Substitutions in a minibinder against a Nesterenkonia DUF6668 family protein

The chemical problem at this site was one of mixed character: nonpolar side chains lay among charged ones, on a surface made largely of helices and loops. A binder to such a surface has to replace water on nonpolar groups without leaving polar groups stranded. The target was a DUF6668 family protein from Nesterenkonia, possibly a single domain of it, and the binder was a helical miniprotein of 63 residues.

Target sequence: MPWPRIPVQDHRLITVAGLHGGAGTSTVTAMLGEQALDAGTGWPVASGWVRPLPRLGVVVVARTHWAGVAAAEDFTQQWLAGELNDSRLLGLILVDDAPRLLEWQRRAVKRLVRKAPLGAHIPWVESWRVQPPDFTKPPKRLQKITRQFHQSAEEEEA

Starting binder: MPLSPEERSYQRALRRQGQDARAIVRAAREAIEDGDDEFLEILAKSMERAAEELLEIIERHRQ

Folding the sequences together gives this model.
Amino acid sequence: MPWPRIPVQDHRLITVAGLHGGAGTSTVTAMLGEQALDAGTGWPVASGWVRPLPRLGVVVVARTHWAGVAAAEDFTQQWLAGELNDSRLLGLILVDDAPRLLEWQRRAVKRLVRKAPLGAHIPWVESWRVQPPDFTKPPKRLQKITRQFHQSAEEEEA
Amino acid sequence: MPLSPEERSYQRALRRQGQDARAIVRAAREAIEDGDDEFLEILAKSMERAAEELLEIIERHRQ
Repeated sequence: MPWPRIPVQDHRLITVAGLHGGAGTSTVTAMLGEQALDAGTGWPVASGWVRPLPRLGVVVVARTHWAGVAAAEDFTQQWLAGELNDSRLLGLILVDDAPRLLEWQRRAVKRLVRKAPLGAHIPWVESWRVQPPDFTKPPKRLQKITRQFHQSAEEEEA
Repeated sequence: MPLSPEERSYQRALRRQGQDARAIVRAAREAIEDGDDEFLEILAKSMERAAEELLEIIERHRQ
């Protein structure tokens, strides 16, 4: 089944898209900063009056629960087959929604992060259950993820 | 020796293409292990497109 396209007129450096509802796009967008747009669920494609339309740089997000893993498997297979070239895939971020992963989830995360140009895994953060993430002093792991995606996105020509 | 903005952009484009190619090659290795010849053929076509894009990047820089 083809991924649904969503038109995006705000052509920021990074566009964040969820592979299912509740994937964590707002959290990932906040982590990536002001140059990131939360596009919601779907595959974003540039739209608007400006020509030529840019090729958006997209980060896709999924949870590590069963449905999120299934969505990420389906997505990566379609991207690898060349079916999603209307925007540029920067990479895949998998976000935990439980404190511990089962063995099958750990294996799936290891497989999936290798099936995109960049892959990253955000483990469970207990404090996010009771307060919004504070990205003013992120852990080193999240800083590295942010830097990798910003560097990848900056390859655009002017 | 510092790189010009044009040279930095070229090097980033090459690195990006390498990341894409790496993902495709990893998937092809899995398809071989799984005996998934149909998907392997699709991935071979994706490799061909990746090679064409790489050549386009090189040609644009040469100009």

All structures and outcomes here came from computed predictions, and no affinity was measured. Each candidate was made from the best design so far, called the baseline, and compared with it. The starting design had no reliable placement on the target, so its contacts were unknown.

Candidate 1 changed binder glutamine 19 to tyrosine in the first helix and glutamate 53 to glutamine in the second. Neither original residue had a known partner. With both in place, predicted binding fell. The binder remained unplaced, and the added ring could not be judged separately from the lost charge.

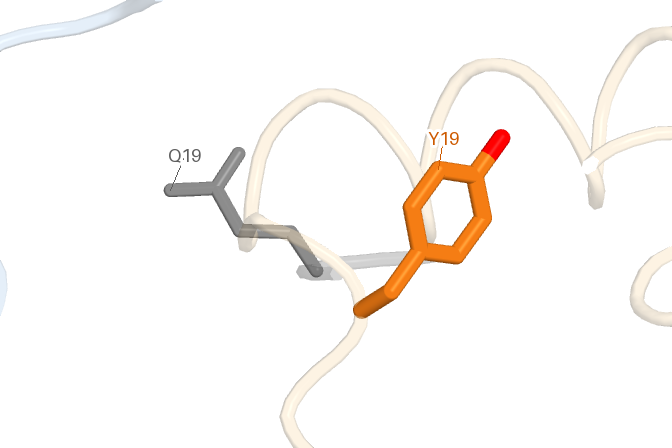
Glutamine 19 to tyrosine, with the old binder overlaid on the new pose and no target residue near enough to draw; close-ups show old side chains in gray, new ones in orange and target residues in blue. Dashes in these pictures mark polar contacts in a single prediction; a bond that most other predictions lack is treated as absent in the text.

Candidate 2 changed serine 9 to glycine and glutamate 30 to leucine, both in the first helix and without established contacts. Carrying these, the binder formed a modelled interaction that roughly matched the baseline's. Its position stayed uncertain, and neither substitution was kept.

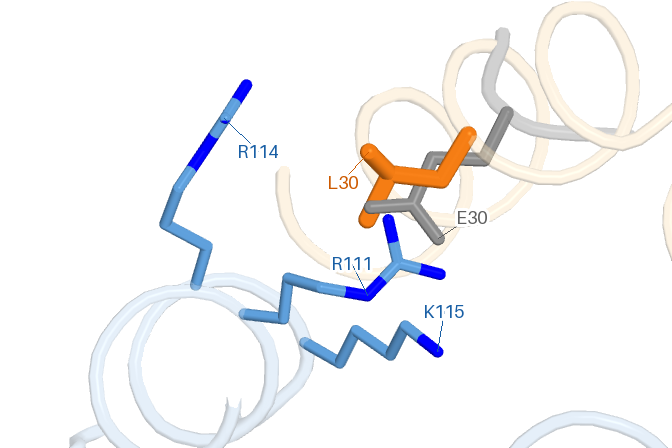
Glutamate 30 to leucine, with target Arg111, Arg114 and Lys115.

Candidate 3 changed arginine 49 to lysine, at a second-helix position with no assigned partner. The model suggested that this hindered recognition of the target. Lysine keeps the charge but offers fewer hydrogen-bond donors, though no dependable structure linked that to the loss.

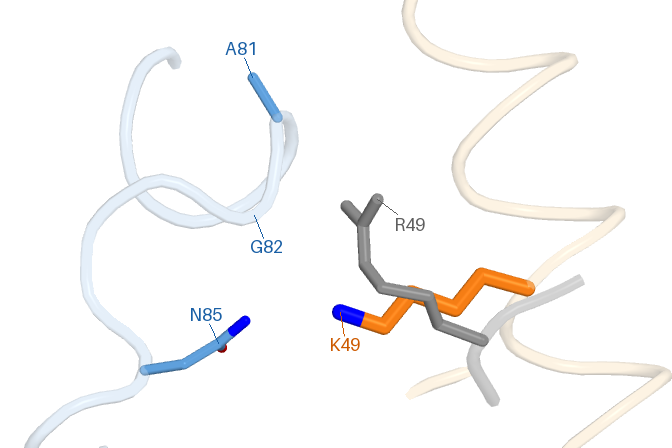
Arginine 49 to lysine, with target Ala81, Gly82 and Asn85.

Candidate 4 changed aspartate 20 to asparagine in the first helix, where contacts were likewise unknown. With the amide in place, computed binding dropped. Removing the charge while keeping a polar group of similar size did not settle the binder on the target.

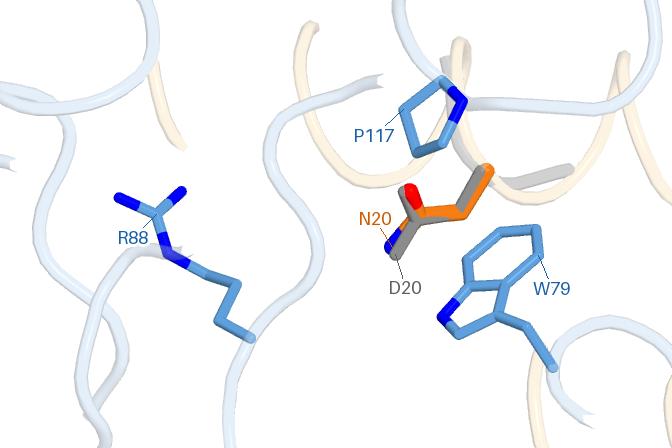
Aspartate 20 to asparagine, with target Trp79, Arg88 and Pro117.

Candidate 5 changed phenylalanine 39 to tyrosine, early in the second helix. What the original ring touched was unresolved. The predicted interaction was weaker than the baseline's. A hydroxyl can be costly to bury, but no credible pose showed whether that applied.

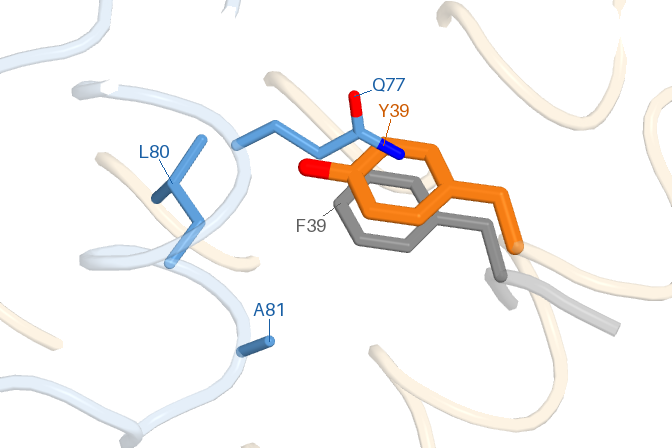
Phenylalanine 39 to tyrosine, with target Gln77, Leu80 and Ala81.

Candidate 6 changed the same phenylalanine 39 to serine. The model indicated poorer recognition, again without a trustworthy complex. Tyrosine and serine both made the position more polar, which hinted that it preferred nonpolar surface.

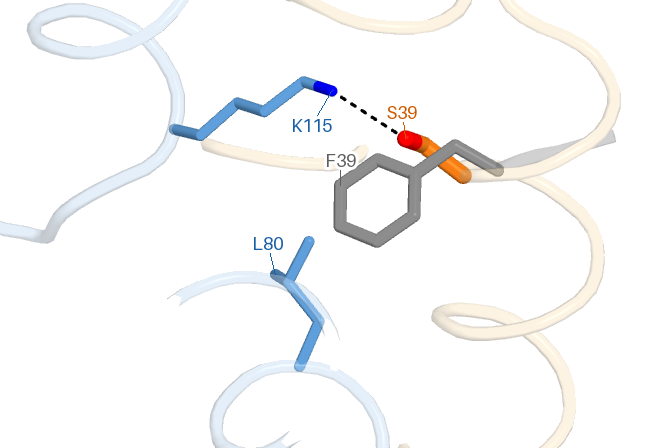
Phenylalanine 39 to serine, with the old binder overlaid on the new pose, beside target Leu80 and Lys115.

Candidate 7 changed serine 46 to glutamine, midway along the second helix and with no known partner. With the longer polar side chain in place, expected binding declined. There were no reliable contacts to explain why.

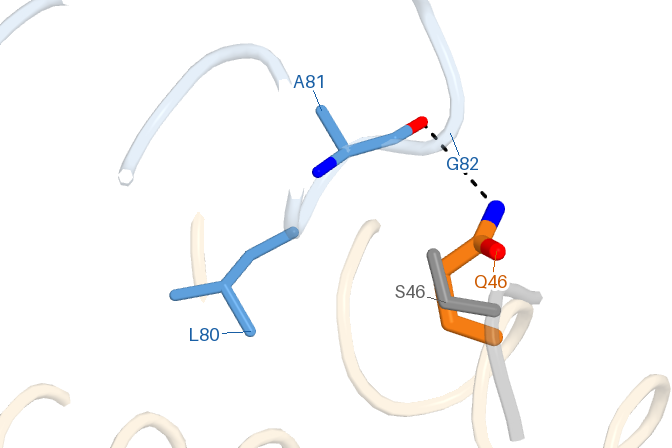
Serine 46 to glutamine, with target Leu80, Ala81 and Gly82.

Candidate 8 changed isoleucine 42 to phenylalanine, at another second-helix position of undetermined role. Carrying the ring, the binder formed a weaker modelled interaction than the baseline did. It still lacked a settled position, so crowding was only a guess.

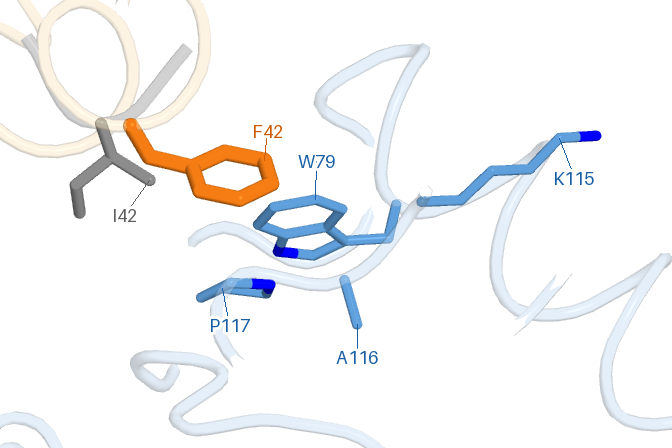
Isoleucine 42 to phenylalanine, with the old binder overlaid on the new pose, beside target Trp79, Lys115, Ala116 and Pro117.

Candidate 9 changed arginine 49 to isoleucine, with the arginine's partners still unknown. The model suggested that this impaired recognition, and it gave no firm placement. Since lysine had also lost ground, arginine's reach or guanidinium group may have mattered more than charge alone.

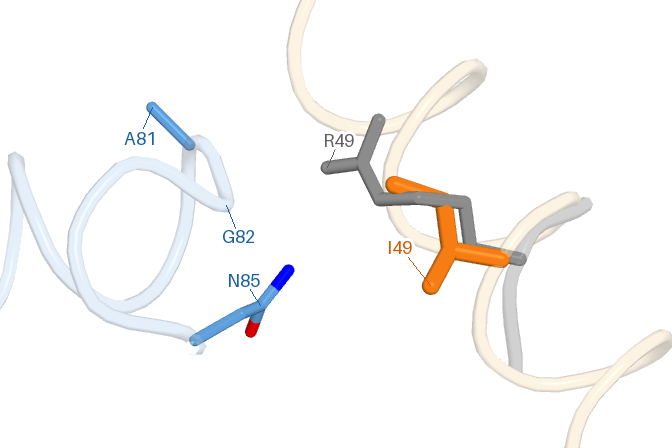
Arginine 49 to isoleucine, with target Ala81, Gly82 and Asn85.

Candidate 10 changed arginine 16 to glutamate, reversing a first-helix charge that had no established partner. With the acid in place, predicted binding fell. The complex was too uncertain to identify a lost attraction or a new repulsion.

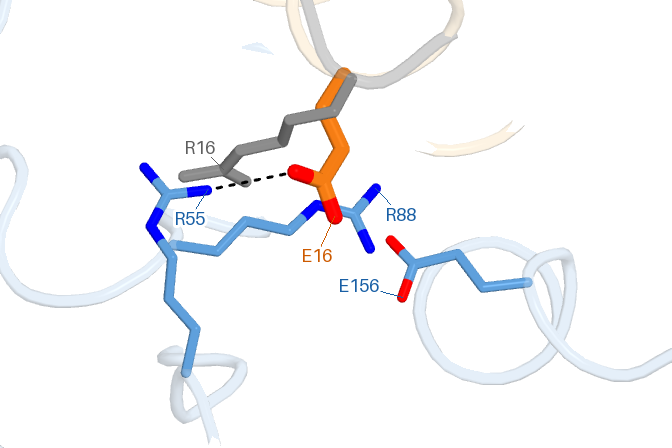
Arginine 16 to glutamate, with the old binder overlaid on the new pose, beside target Arg55, Arg88 and Glu156.

Candidate 11 changed serine 46 to tyrosine, the serine's contacts remaining undefined. The computed interaction was weaker than the baseline's, and the binder stayed unplaced. Both replacements at this position were larger than serine, so space may have been limited.

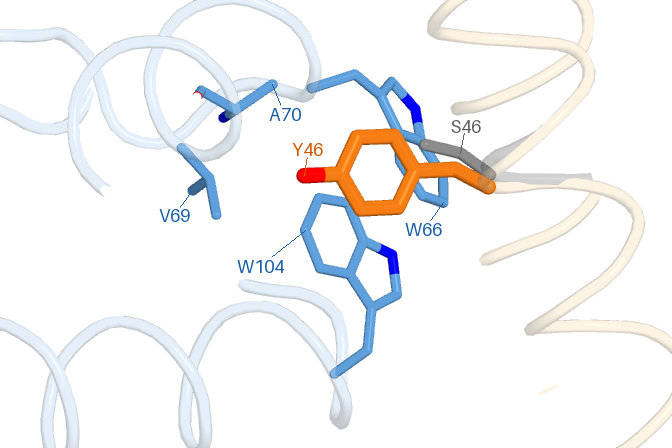
Serine 46 to tyrosine, with the old binder overlaid on the new pose, beside target Trp66, Val69, Ala70 and Trp104.

Candidate 12 changed arginine 22 to lysine, at a first-helix position with no assigned contacts. The model suggested little effect on recognition. With neither version reliably docked, this said little about the position, and the starting design remained the baseline.

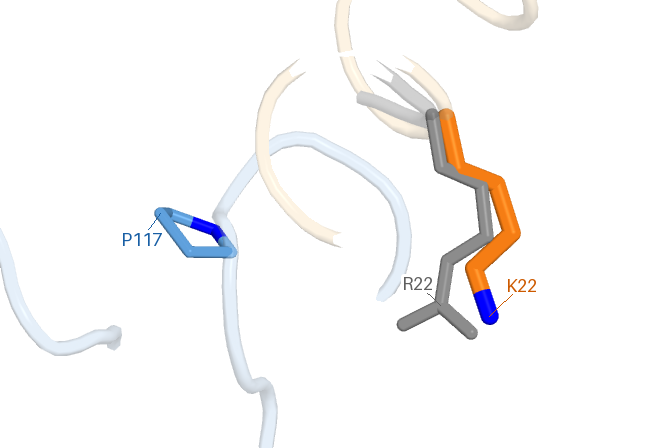
Arginine 22 to lysine, with target Pro117.

Candidate 13 changed glutamine 19 to asparagine and phenylalanine 39 to tryptophan, one in each helix and neither with known contacts beforehand. With both in place, predicted binding rose sharply, and a well-defined complex emerged. Binder Asn19 rested against target Pro117, while binder Trp39 lay on target Gln77, Leu80 and Ala81. The broad indole plausibly covered this largely nonpolar helical patch better than phenylalanine, tyrosine or serine could, and the shorter amide may have fitted more closely beside the proline. Neither substitution was tested alone, so the credit belonged to the pair. Both were carried into the new baseline.

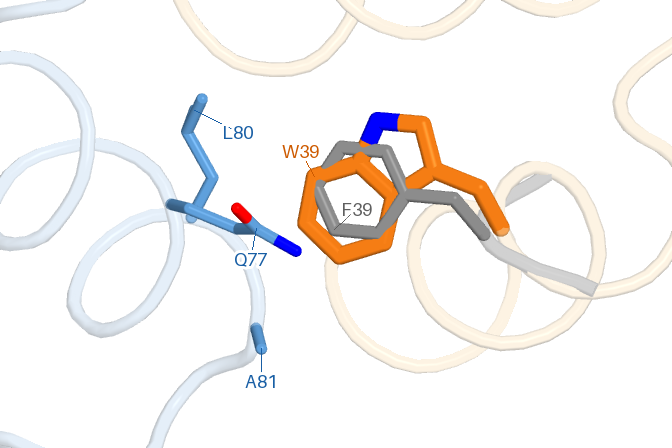
Phenylalanine 39 to tryptophan, with target Gln77, Leu80 and Ala81.

Candidate 14 changed arginine 26 to lysine in the first helix. The arginine had lain against target Arg114, bringing like charges close together. Carrying lysine, the binder formed a far weaker predicted interaction than the baseline did, and its placement became unreliable again. Lysine may have kept the repulsion while losing the flat guanidinium group that lets arginines stack, although no dependable structure could confirm this.

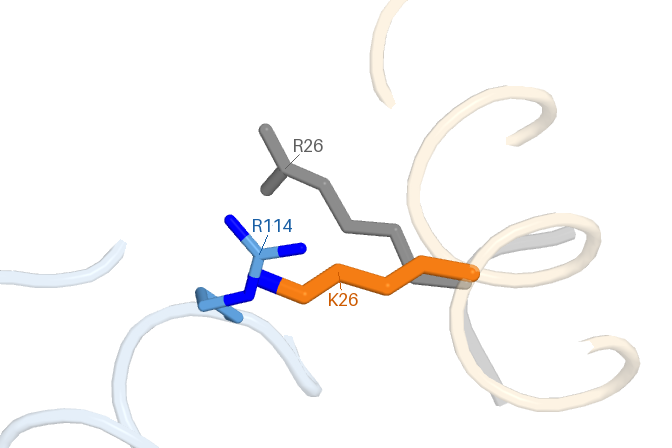
Arginine 26 to lysine, with the variant overlaid on the earlier design's pose, beside target Arg114.

Candidate 15 changed aspartate 20 to valine. The aspartate had touched target Trp79 and formed a salt bridge with target Arg88. The model suggested that the substitution enhanced recognition. Valine gave up that bridge but contacted both Trp79 and Pro117 on the target, and elsewhere binder Glu53 gained a salt bridge with target Arg55. A nonpolar side chain probably suited these rings better than a carboxylate did. That reading also fitted asparagine, which had stayed polar and brought no benefit, albeit in the starting design. Val20 joined the baseline.

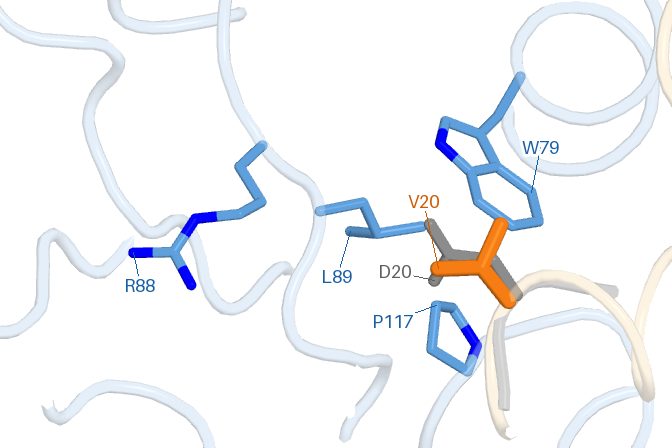
Aspartate 20 to valine, with target Trp79, Arg88, Leu89 and Pro117.

Candidate 16 changed arginine 26 to asparagine, where the arginine still lay against the similarly charged target Arg114. With asparagine in place, computed binding rose. The amide kept contact with Arg114 and hydrogen-bonded to its backbone, while binder Ala23, Ala27 and Glu30 came into contact with target Lys115. Unlike arginine or lysine, a short neutral side chain probably let the first helix approach this basic stretch without repulsion. Asn26 was carried forward.

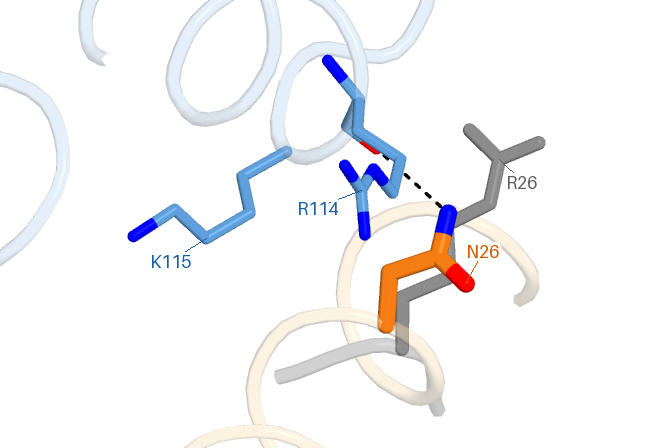
Arginine 26 to asparagine, with target Arg114 and Lys115.

Candidate 17 changed serine 9 to glutamate and asparagine 26 back to arginine. The serine had hydrogen-bonded to the backbone of target Glu155, and the asparagine to that of target Arg114. Carrying both substitutions, the binder formed a much weaker modelled interaction than the baseline did. Those hydrogen bonds gave way to like-charge contacts, binder Glu9 against Glu155 and binder Arg26 against Arg114. Binder Ala23, Ala27 and Glu30 also lost touch with target Lys115. Restoring arginine undid the previous gain, and the greater size of this loss suggested that the glutamate added a penalty of its own.

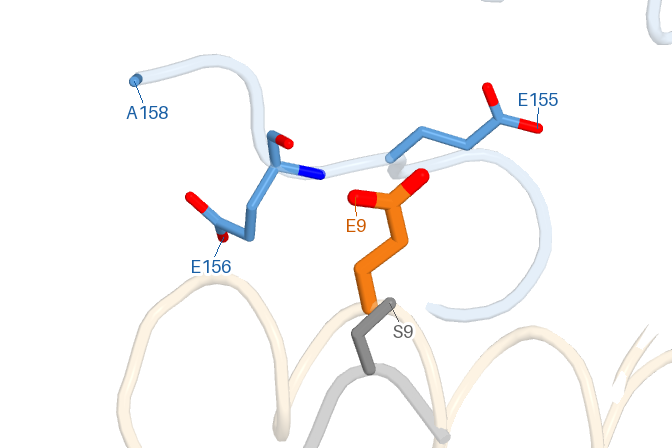
Serine 9 to glutamate, with target Glu155, Glu156 and Ala158.

Candidate 18 changed alanine 23 to valine in the first helix. The alanine had nestled against target Trp79, Lys115 and Ala116. The model suggested that valine hindered recognition. It touched the same residues, but binder Arg16 lost its packing and backbone hydrogen bond with target Ser152, and binder Asn26 lost its bond to the target Arg114 backbone. The branched side chain probably wedged the helix away from a surface it already fitted closely.

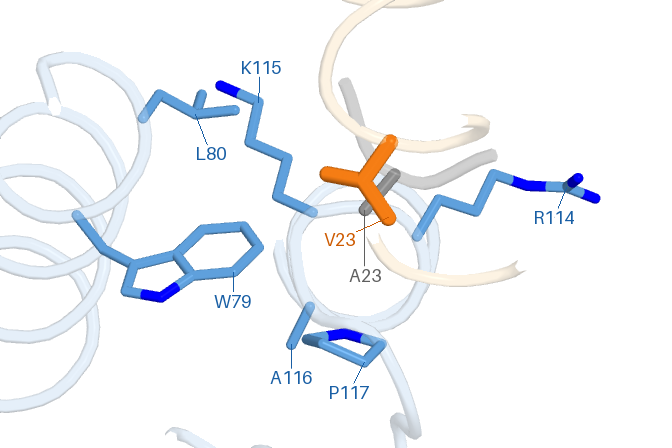
Alanine 23 to valine, with target Trp79, Leu80, Lys115 and Ala116 among the surrounding residues.

The best design overall was candidate 16, which carried Asn19, Val20, Asn26 and Trp39. Its predicted binding was far better than that of the starting design, and its interface was modelled with confidence.

Final binder: MPLSPEERSYQRALRRQGNVARAIVNAAREAIEDGDDEWLEILAKSMERAAEELLEIIERHRQ

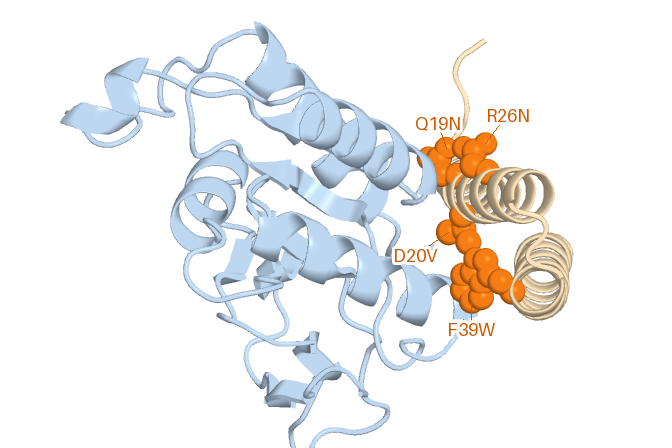
The whole final complex, with the target in pale blue, the binder in pale orange and side chains that differ from the start as orange spheres.

The predictions favored nonpolar coverage of target Trp79, Leu80, Ala81 and Pro117. Binder Val20 and the small Ala23 met Trp79, while Trp39, Ile42 and Leu43 covered the Leu80 and Ala81 patch. Tryptophan at position 39 was supported only together with Asn19, which sat against Pro117. Beside the target's basic stretch, the models preferred a short, neutral hydrogen-bonding residue at binder position 26, with Ala27 against target Leu80 and Lys115, and Glu30 forming salt bridges to target Arg111 and Lys115.

Hydrogen bonds to the target backbone completed the modelled interface. Binder Ser9, Arg12 and Arg16 reached target Glu155, Glu154 and Ser152, respectively, and Arg16 also paired with the charge of Glu155. Binder Arg22 reached target Arg114 and Pro117, while binder Ser46 and Arg49 reached target Leu80 and Ala81.

The predictions argued against positive charge at binder position 26, polar side chains at 20, extra bulk at 23 and, probably, an acid at 9. More tentatively, because those candidates were never reliably placed, they also disfavored hydroxyl-bearing residues at 39, larger residues at 42 and 46, charge reversal at 16 and replacement of Arg49.